# Mutations in a nanobody designed against MoaD

The surface of bacterial MoaD, a molybdopterin synthase subunit, that this nanobody covered in the models comprised two helical segments, neighbouring strands and loops, and the C-terminal tail.

Target sequence: MATVIIPTPLRKFTNNTAKLEVKAENIQQTVDELTLNFPDLKKHLLDEKGQIRSFVNIFVGNDDIRDLQQEQTSVKTDTVISIVPAIAGGYA

Starting nanobody: QVQLQESGGGLVQPGGSLRLSCTASESNVNFWYMGWYRQISGKERELVARIYLDIDRTDYSDSVKGRFTITRDNTKNTVYLQMNSLKRGDTAVYYCNALYVTDEGSENIWGQGTQVTVSS

Predicted structure:
Amino acid sequence: MATVIIPTPLRKFTNNTAKLEVKAENIQQTVDELTLNFPDLKKHLLDEKGQIRSFVNIFVGNDDIRDLQQEQTSVKTDTVISIVPAIAGGYA
Amino acid sequence: QVQLQESGGGLVQPGGSLRLSCTASESNVNFWYMGWYRQISGKERELVARIYLDIDRTDYSDSVKGRFTITRDNTKNTVYLQMNSLKRGDTAVYYCNALYVTDEGSENIWGQGTQVTVSS
Repeated sequence: MATVIIPTPLRKFTNNTAKLEVKAENIQQTVDELTLNFPDLKKHLLDEKGQIRSFVNIFVGNDDIRDLQQEQTSVKTDTVISIVPAIAGGYA
Repeated sequence: QVQLQESGGGLVQPGGSLRLSCTASESNVNFWYMGWYRQISGKERELVARIYLDIDRTDYSDSVKGRFTITRDNTKNTVYLQMNSLKRGDTAVYYCNALYVTDEGSENIWGQGTQVTVSS
């Protein structure tokens, strides 16, 4: 089971749960599992095209998935996945 | 609808200090972040400082690092920008900015701006 850390602003949509365990093997499956179990998360994580919103970043450990394999980035049992706001360089 | 109100702008001499504050109109808001942008006359609005209210992180533009400090109060609906060692190049309109979570998604909001003028 990998661990997903839910950012504080979204915890009202996960029953106030800060850390969730997932069985996913990559980031796409992680997002799919989260939004299946917590449908209200979908509109906060994904845009209308089903892509991760521009103000949301996902990290595997300390690495941004945009610098890895994006949604195909591997997830293993000891993986810590963080959902965070996009860093300030997110040129508005 | 959440609104942002800036205060603390004004006229100051080079080397002086000012403290800007920005207060959100509601106290139960789930902010992703709050921060400050500025618009120097004739230029596009640029990031100055941002505080991420969940992950205990602050970001600064290179032009203000070591001189400006963003902080928040314990209520988490107000942020401050302490501006030290001000230079004439810091003259701008300073805008508060926030991104917050609603039941429908997330909203990016801006204050009306406060003028900071560094002049002798």

Residues were numbered sequentially along each chain, not by an antibody scheme. All structures and outcomes were computational predictions, not measurements. Each design was built on, and compared with, the best so far (the incumbent). Mutated residues always belonged to the binder, and their contact partners to the target.

## Design 1: D54M+D56G

Two CDR2 aspartates were replaced. Their original contacts were unknown, because the starting nanobody could not be placed reliably on MoaD. The predicted outcome for binding was a decline. The variant also lacked a reliable pose, leaving no structural explanation.

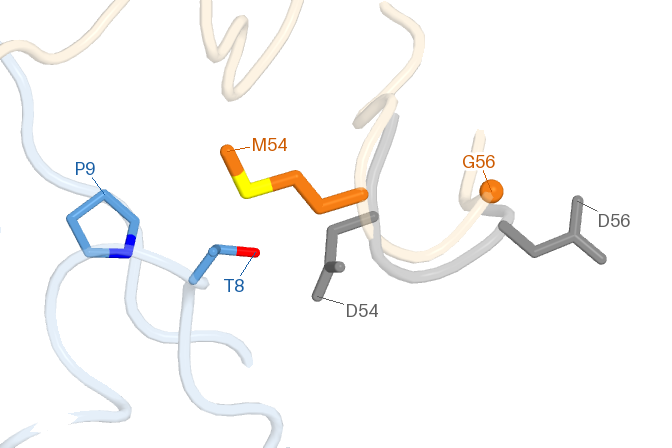
Overlay of D54M+D56G near target Thr8 and Pro9, with old side chains gray, new ones orange and target residues blue. Throughout, dashed lines are the polar contacts of just the one model drawn; only those that persist from model to model count as bonds in the text.

## Design 2: W32E+R50Q+I55L

These mutations replaced Trp32 in CDR1 and Arg50 and Ile55 in CDR2, none with known partners. Against the incumbent, they lowered predicted affinity. An aromatic ring and a positive charge were lost together, but the pose remained too uncertain to implicate either.

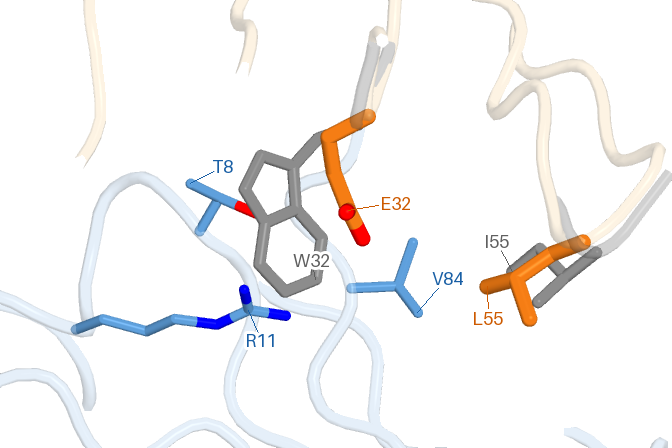
Overlay of W32E and I55L near target Thr8, Arg11 and Val84.

## Design 3: N30E+W32F+D54S

Asn30 and Trp32 in CDR1 and Asp54 in CDR2, all without assigned contacts, were changed together. The effect was to reduce computed affinity. Position 32 stayed aromatic this time, yet no dependable complex emerged.

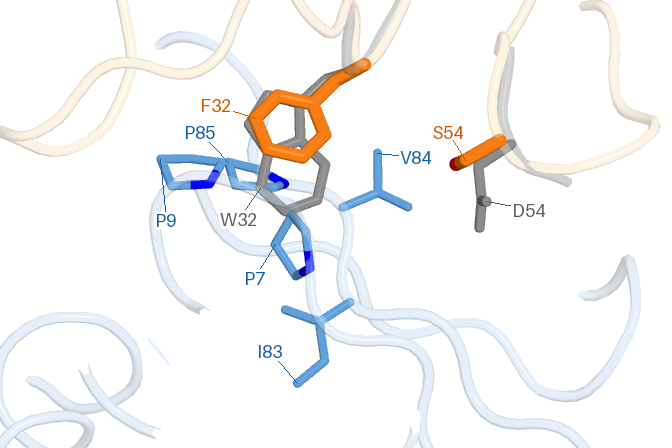
Overlay of W32F and D54S near target Pro7, Pro9 and Pro85.

## Design 4: N30F+D54M

Two polar residues with unknown partners, Asn30 and Asp54, became hydrophobic. With both mutations in the sequence, predicted affinity was lower. The added nonpolar surface produced no settled pose, and the starting sequence remained the incumbent.

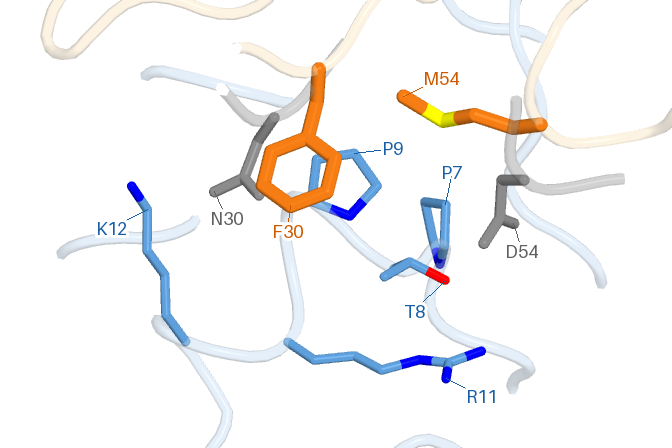
N30F+D54M near target Pro7, Thr8, Pro9, Arg11 and Lys12.

## Design 5: D59F+V101L+E104D

Asp59 in CDR2 became aromatic, while in CDR3 Val101 was lengthened and Glu104 shortened. None had established contacts. All told, the variant was predicted to bind more strongly, and it became the incumbent.

The nanobody now adopted a well-defined pose. Phe59 packed against target Ala88, Leu101 lay against Pro9, and Asp104 formed a salt bridge with Lys43. Nonpolar side chains plausibly suited the alanine and proline, although the three contributions could not be separated.

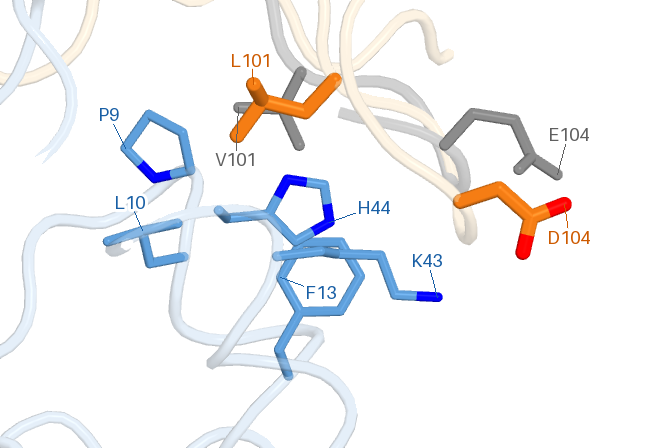
V101L and E104D near target Pro9, Phe13, Lys43 and His44.

## Design 6: W32Y+G105S

Trp32 in CDR1 lay among target Pro7, Pro9, Leu10, Phe55, Val56 and Pro85 and hydrogen-bonded to the Phe55 backbone. The backbone of Gly105 in CDR3 bonded to His44. The predicted outcome was a steep decline, with loss of the defined pose. Tyrosine may have filled the hydrophobic site less well than the broad indole ring, or serine may have disturbed CDR3.

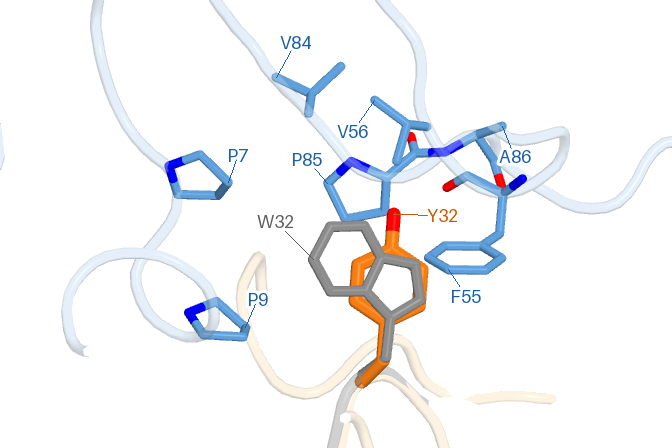
W32Y overlaid on the earlier pose, near target Pro7, Pro9, Phe55 and Pro85.

## Design 7: T102V+G105R

Thr102 and Gly105 in CDR3 both hydrogen-bonded to target His44 through their backbones. Relative to the incumbent, the mutations greatly lowered predicted affinity, and the placement became unreliable. Backbone bonds depend on loop shape, which either substitution could have altered. Arginine may also have been repelled by target Lys43.

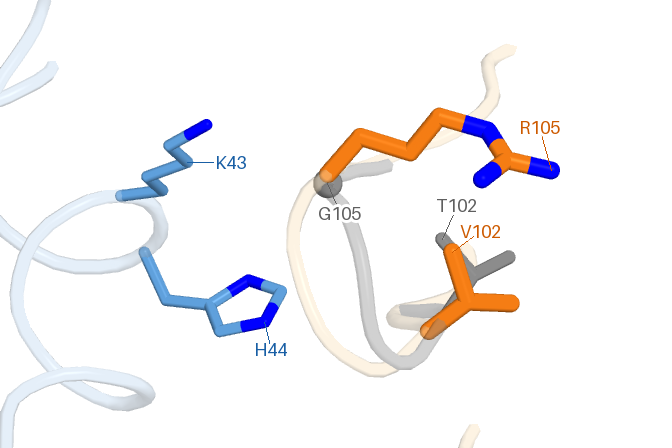
T102V+G105R near target Lys43 and His44.

## Design 8: Y33H+I55L

Tyr33 in CDR1 had no consistent target contact, whereas Ile55 in CDR2 packed against Pro85. The pair raised computed affinity and was carried forward. Neither new residue touched the target consistently, and binder Asp54 lost its packing against Thr8 and Pro9, so the contacts did not explain the gain.

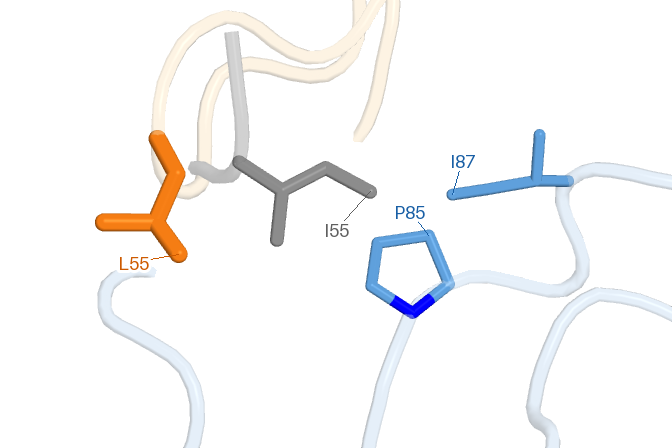
I55L near target Pro85 and Ile87.

## Design 9: F31V+R50N+D104E

Phe31 in CDR1 grazed target Pro9, Arg50 in CDR2 hydrogen-bonded to the Gly89 backbone, and Asp104 paired with Lys43. With these mutations in place, predicted affinity was much lower and no reliable pose remained. Asparagine may have been too short to reach the tail, although the other changes could also have been responsible.

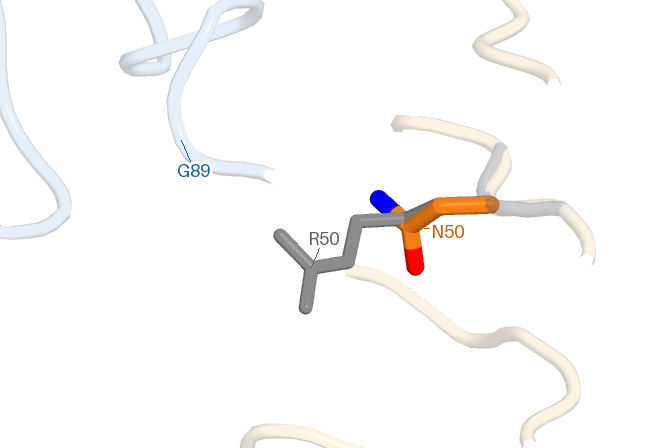
R50N overlaid on the earlier pose, near target Gly89.

## Design 10: D104L

This mutation alone replaced the CDR3 aspartate that formed the salt bridge with target Lys43. The variant was predicted to bind more strongly and became the incumbent.

Leu104 only brushed Lys43, but other contacts shifted. Binder Asp103 exchanged its salt bridge with Lys12 for a backbone hydrogen bond to Lys43, Leu101 gained packing against His44, and Phe59 reached Gly89. Exposed salt bridges often contribute little because water competes for both charges, and giving this one up may have let CDR3 settle better.

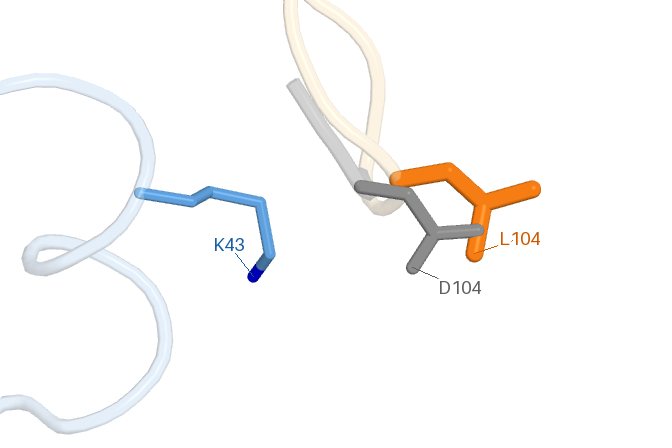
D104L near target Lys43.

## Design 11: L53H+F59N

In CDR2, Leu53 lightly touched target Thr8 and Pro9, while Phe59 covered Ile87, Ala88 and Gly89. The predicted result was a large decline, without a dependable pose. Both replacements were more polar, and asparagine probably matched the nonpolar tail poorly.

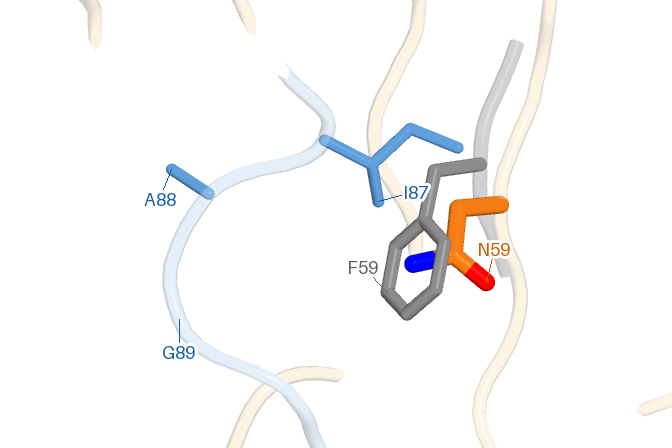
F59N near target Ile87, Ala88 and Gly89.

## Design 12: N30Y+R57S+G105L

Asn30 in CDR1 packed against target Pro9 and hydrogen-bonded to its backbone. Arg57 in CDR2 skimmed Val84, and Gly105 now only skimmed Lys43 and His44. Compared with the incumbent, the mutations sharply lowered predicted affinity and left the pose unresolved. Loss of the asparagine's bond and crowding at position 30 or 105 were plausible causes.

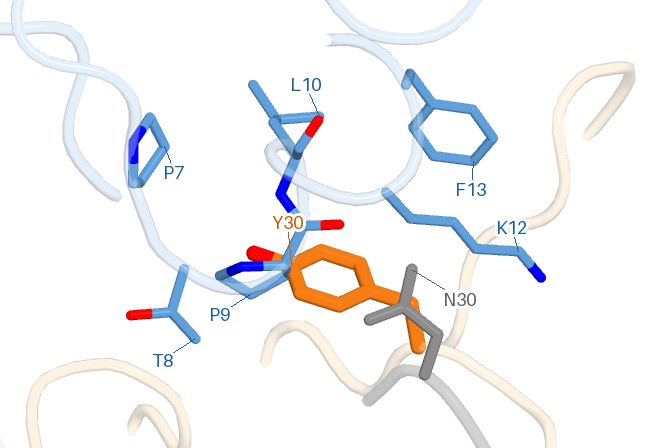
N30Y overlaid on the earlier pose, near target Pro7 to Leu10, Lys12 and Phe13.

## Design 13: Y52I+D54S+T102E

Tyr52 in CDR2 packed against target Pro85 and Ile87 and hydrogen-bonded to the backbones of Ala86 and Ala88. Asp54 lay against Pro7 and Pro85 and bonded to both the backbone and side chain of Thr8. The Thr102 backbone bonded to His44. The mutations cut computed affinity severely, and no secure pose was found. Isoleucine could not reproduce the tyrosine's side-chain hydrogen bonding, but with three anchoring residues changed, the cause remained open.

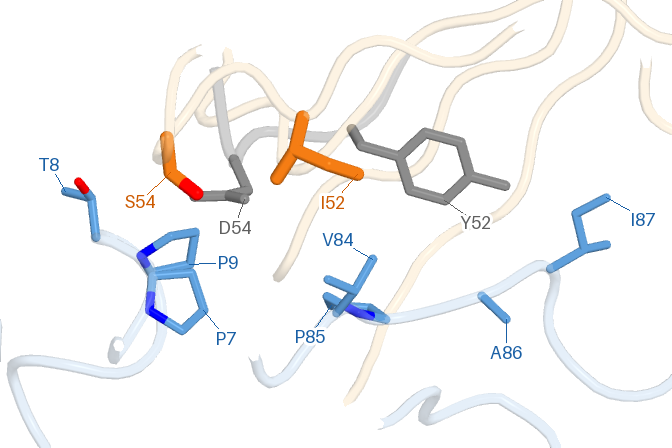
Y52I and D54S near target Pro7 to Pro9 and Val84 to Ile87.

## Design 14: D54G+F59D

These mutations removed the Asp54 side chain from target Thr8 and returned Phe59, on the tail, to aspartate. With both present, predicted affinity was far lower and the pose was lost. Either the missing hydrogen bonds or the missing ring could have accounted for this.

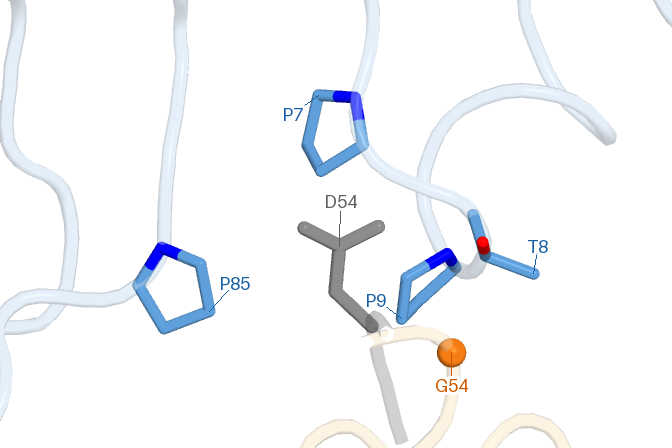
D54G overlaid on the earlier pose, near target Pro7, Thr8, Pro9 and Pro85.

## Design 15: F59D

Here Phe59, which covered target Ile87 to Gly89, was reverted alone. The variant was predicted to bind far more weakly and had no reliable pose. A small, charged side chain was probably a poor partner for this nonpolar stretch. This mutation was enough to explain the previous result, leaving the cost of D54G unknown.

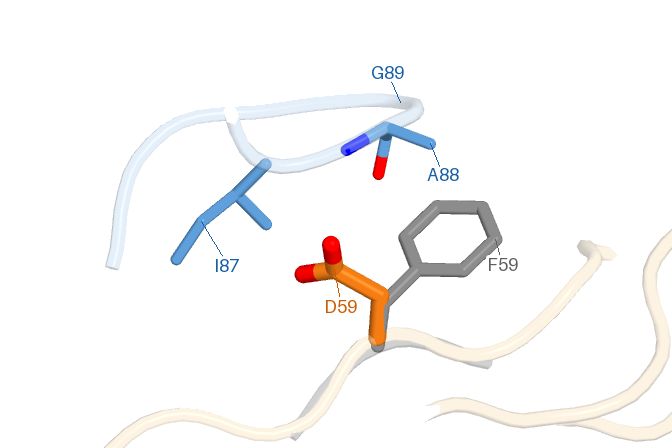
F59D overlaid on the earlier pose, near target Ile87, Ala88 and Gly89.

## Design 16: H33Y

His33, which had no persistent target contact, was returned to tyrosine. Predicted binding was essentially unchanged, and the incumbent kept histidine. Tyrosine likewise made no lasting contact. This suggested that I55L had supplied the gain in design 8, although the surrounding sequence had since changed.

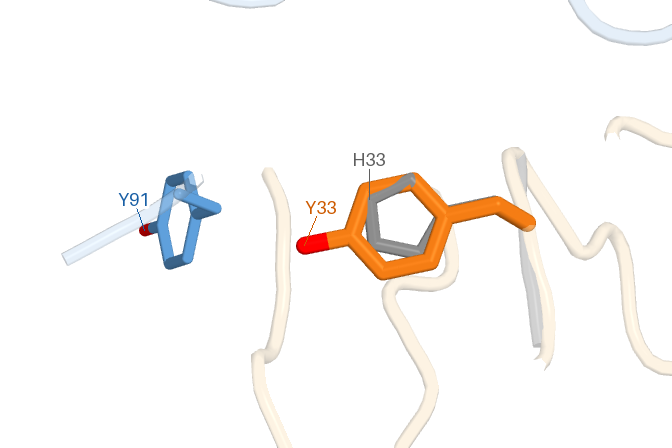
H33Y near target Tyr91.

## Design 17: Y52F+D54T

Tyr52, bonded to the target's Ala86 and Ala88 backbones, lost its hydroxyl, and Asp54, bonded to Thr8, lost its carboxylate. Against the incumbent, this markedly lowered predicted affinity.

Phe52 still packed against Pro85, Ala86 and Ile87, and Thr54 touched Pro9, but neither retained the hydrogen bonds. Binder Asp103 regained its salt bridge with Lys12. Packing apparently could not replace the polar bonds, although the loss could not be assigned to one position.

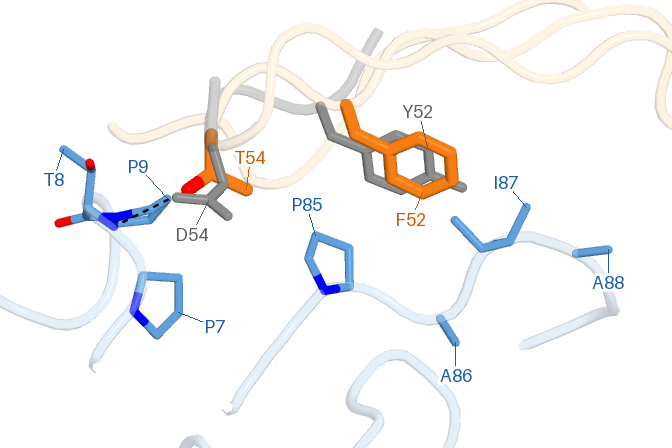
Y52F+D54T near target Pro7 to Pro9 and Pro85 to Ala88.

## Design 18: L104Y+G105T

In CDR3, Leu104 made slight contact with target Lys43, and Gly105 with Lys43 and His44. Enlarging both reduced computed affinity substantially.

Tyr104 packed against Lys43, while Thr105 remained peripheral. Elsewhere in the binder, Asp54 gained packing against Pro9, but Leu101 lost Phe13. The added bulk may have shifted the loop, trading a hydrophobic contact for less useful ones.

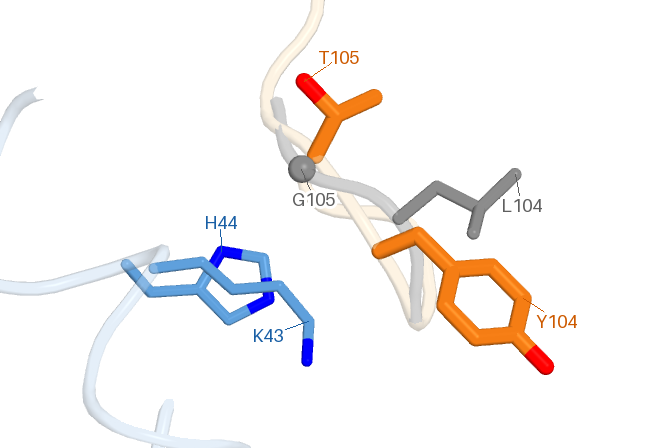
L104Y+G105T near target Lys43 and His44.

## Design 19: F59L

Phe59, spanning target Ile87 to Gly89, was replaced by a smaller hydrophobic residue. With leucine there, predicted affinity was much lower. Leu59 reached only Ile87, and binder Tyr52 lost its hydrogen bond to the Ala88 backbone. Hydrophobicity alone therefore seemed insufficient, and the broad ring may also have held the tail in place for Tyr52.

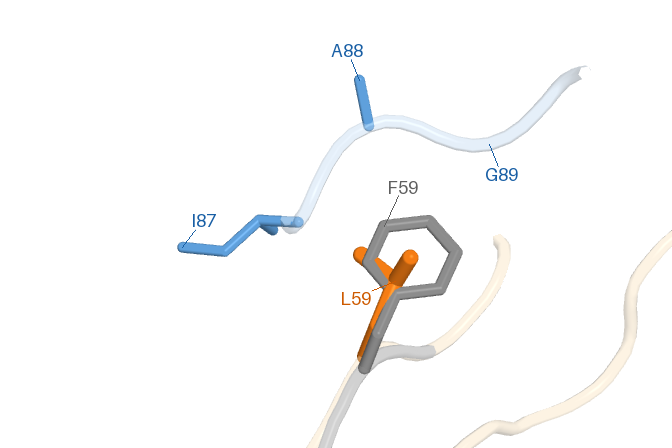
F59L near target Ile87, Ala88 and Gly89.

## Final design and preferences of the target

Design 10 was the best overall, carrying Y33H+I55L+D59F+V101L+E104L relative to the start. It had a confidently modelled interface and was predicted to bind far better than the starting nanobody.

Final sequence: QVQLQESGGGLVQPGGSLRLSCTASESNVNFWHMGWYRQISGKERELVARIYLDLDRTFYSDSVKGRFTITRDNTKNTVYLQMNSLKRGDTAVYYCNALYLTDLGSENIWGQGTQVTVSS

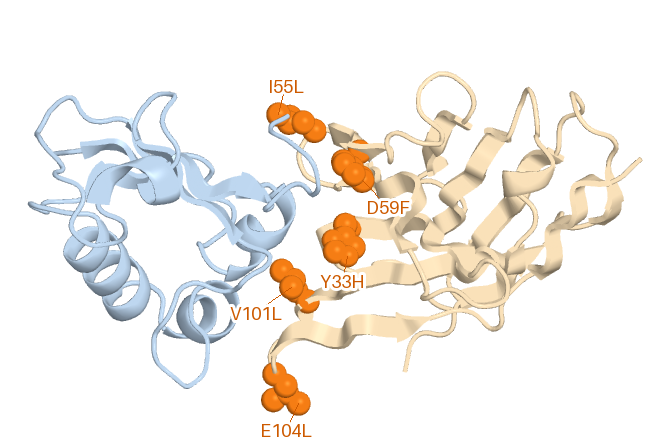
The final complex, with the target pale blue, the binder pale orange and side chains that differ from the start as orange spheres.

The predictions favored a hydrophobic centre bordered by hydrogen bonds, many to the target's backbone. Binder Trp32 filled the site around target Pro7, Pro9, Leu10, Phe55, Val56 and Pro85. Binder Leu99 added packing on Phe55, and Leu101 on Pro9, Phe13 and His44. The clearest preference was for phenylalanine at binder position 59, over the target's tail, where both aspartate and leucine fared much worse.

At the border, the models favored keeping the hydroxyl-bearing ring of binder Tyr52 for the Ala86 and Ala88 backbones, the carboxylate of Asp54 for Thr8, and the amide of Asn30 for Pro9. They also favored a CDR3 shape that let the Thr102 and Asp103 backbones reach target His44 and Lys43, with leucine rather than aspartate at binder position 104. Position 33 accepted histidine or tyrosine.

The changes to avoid, by these predictions, were shrinking the aromatic residues at binder positions 32 and 59, removing the border hydrogen bonds, and replacing Gly105. Except at position 59, these cautions rested on combined mutations and remained inferences.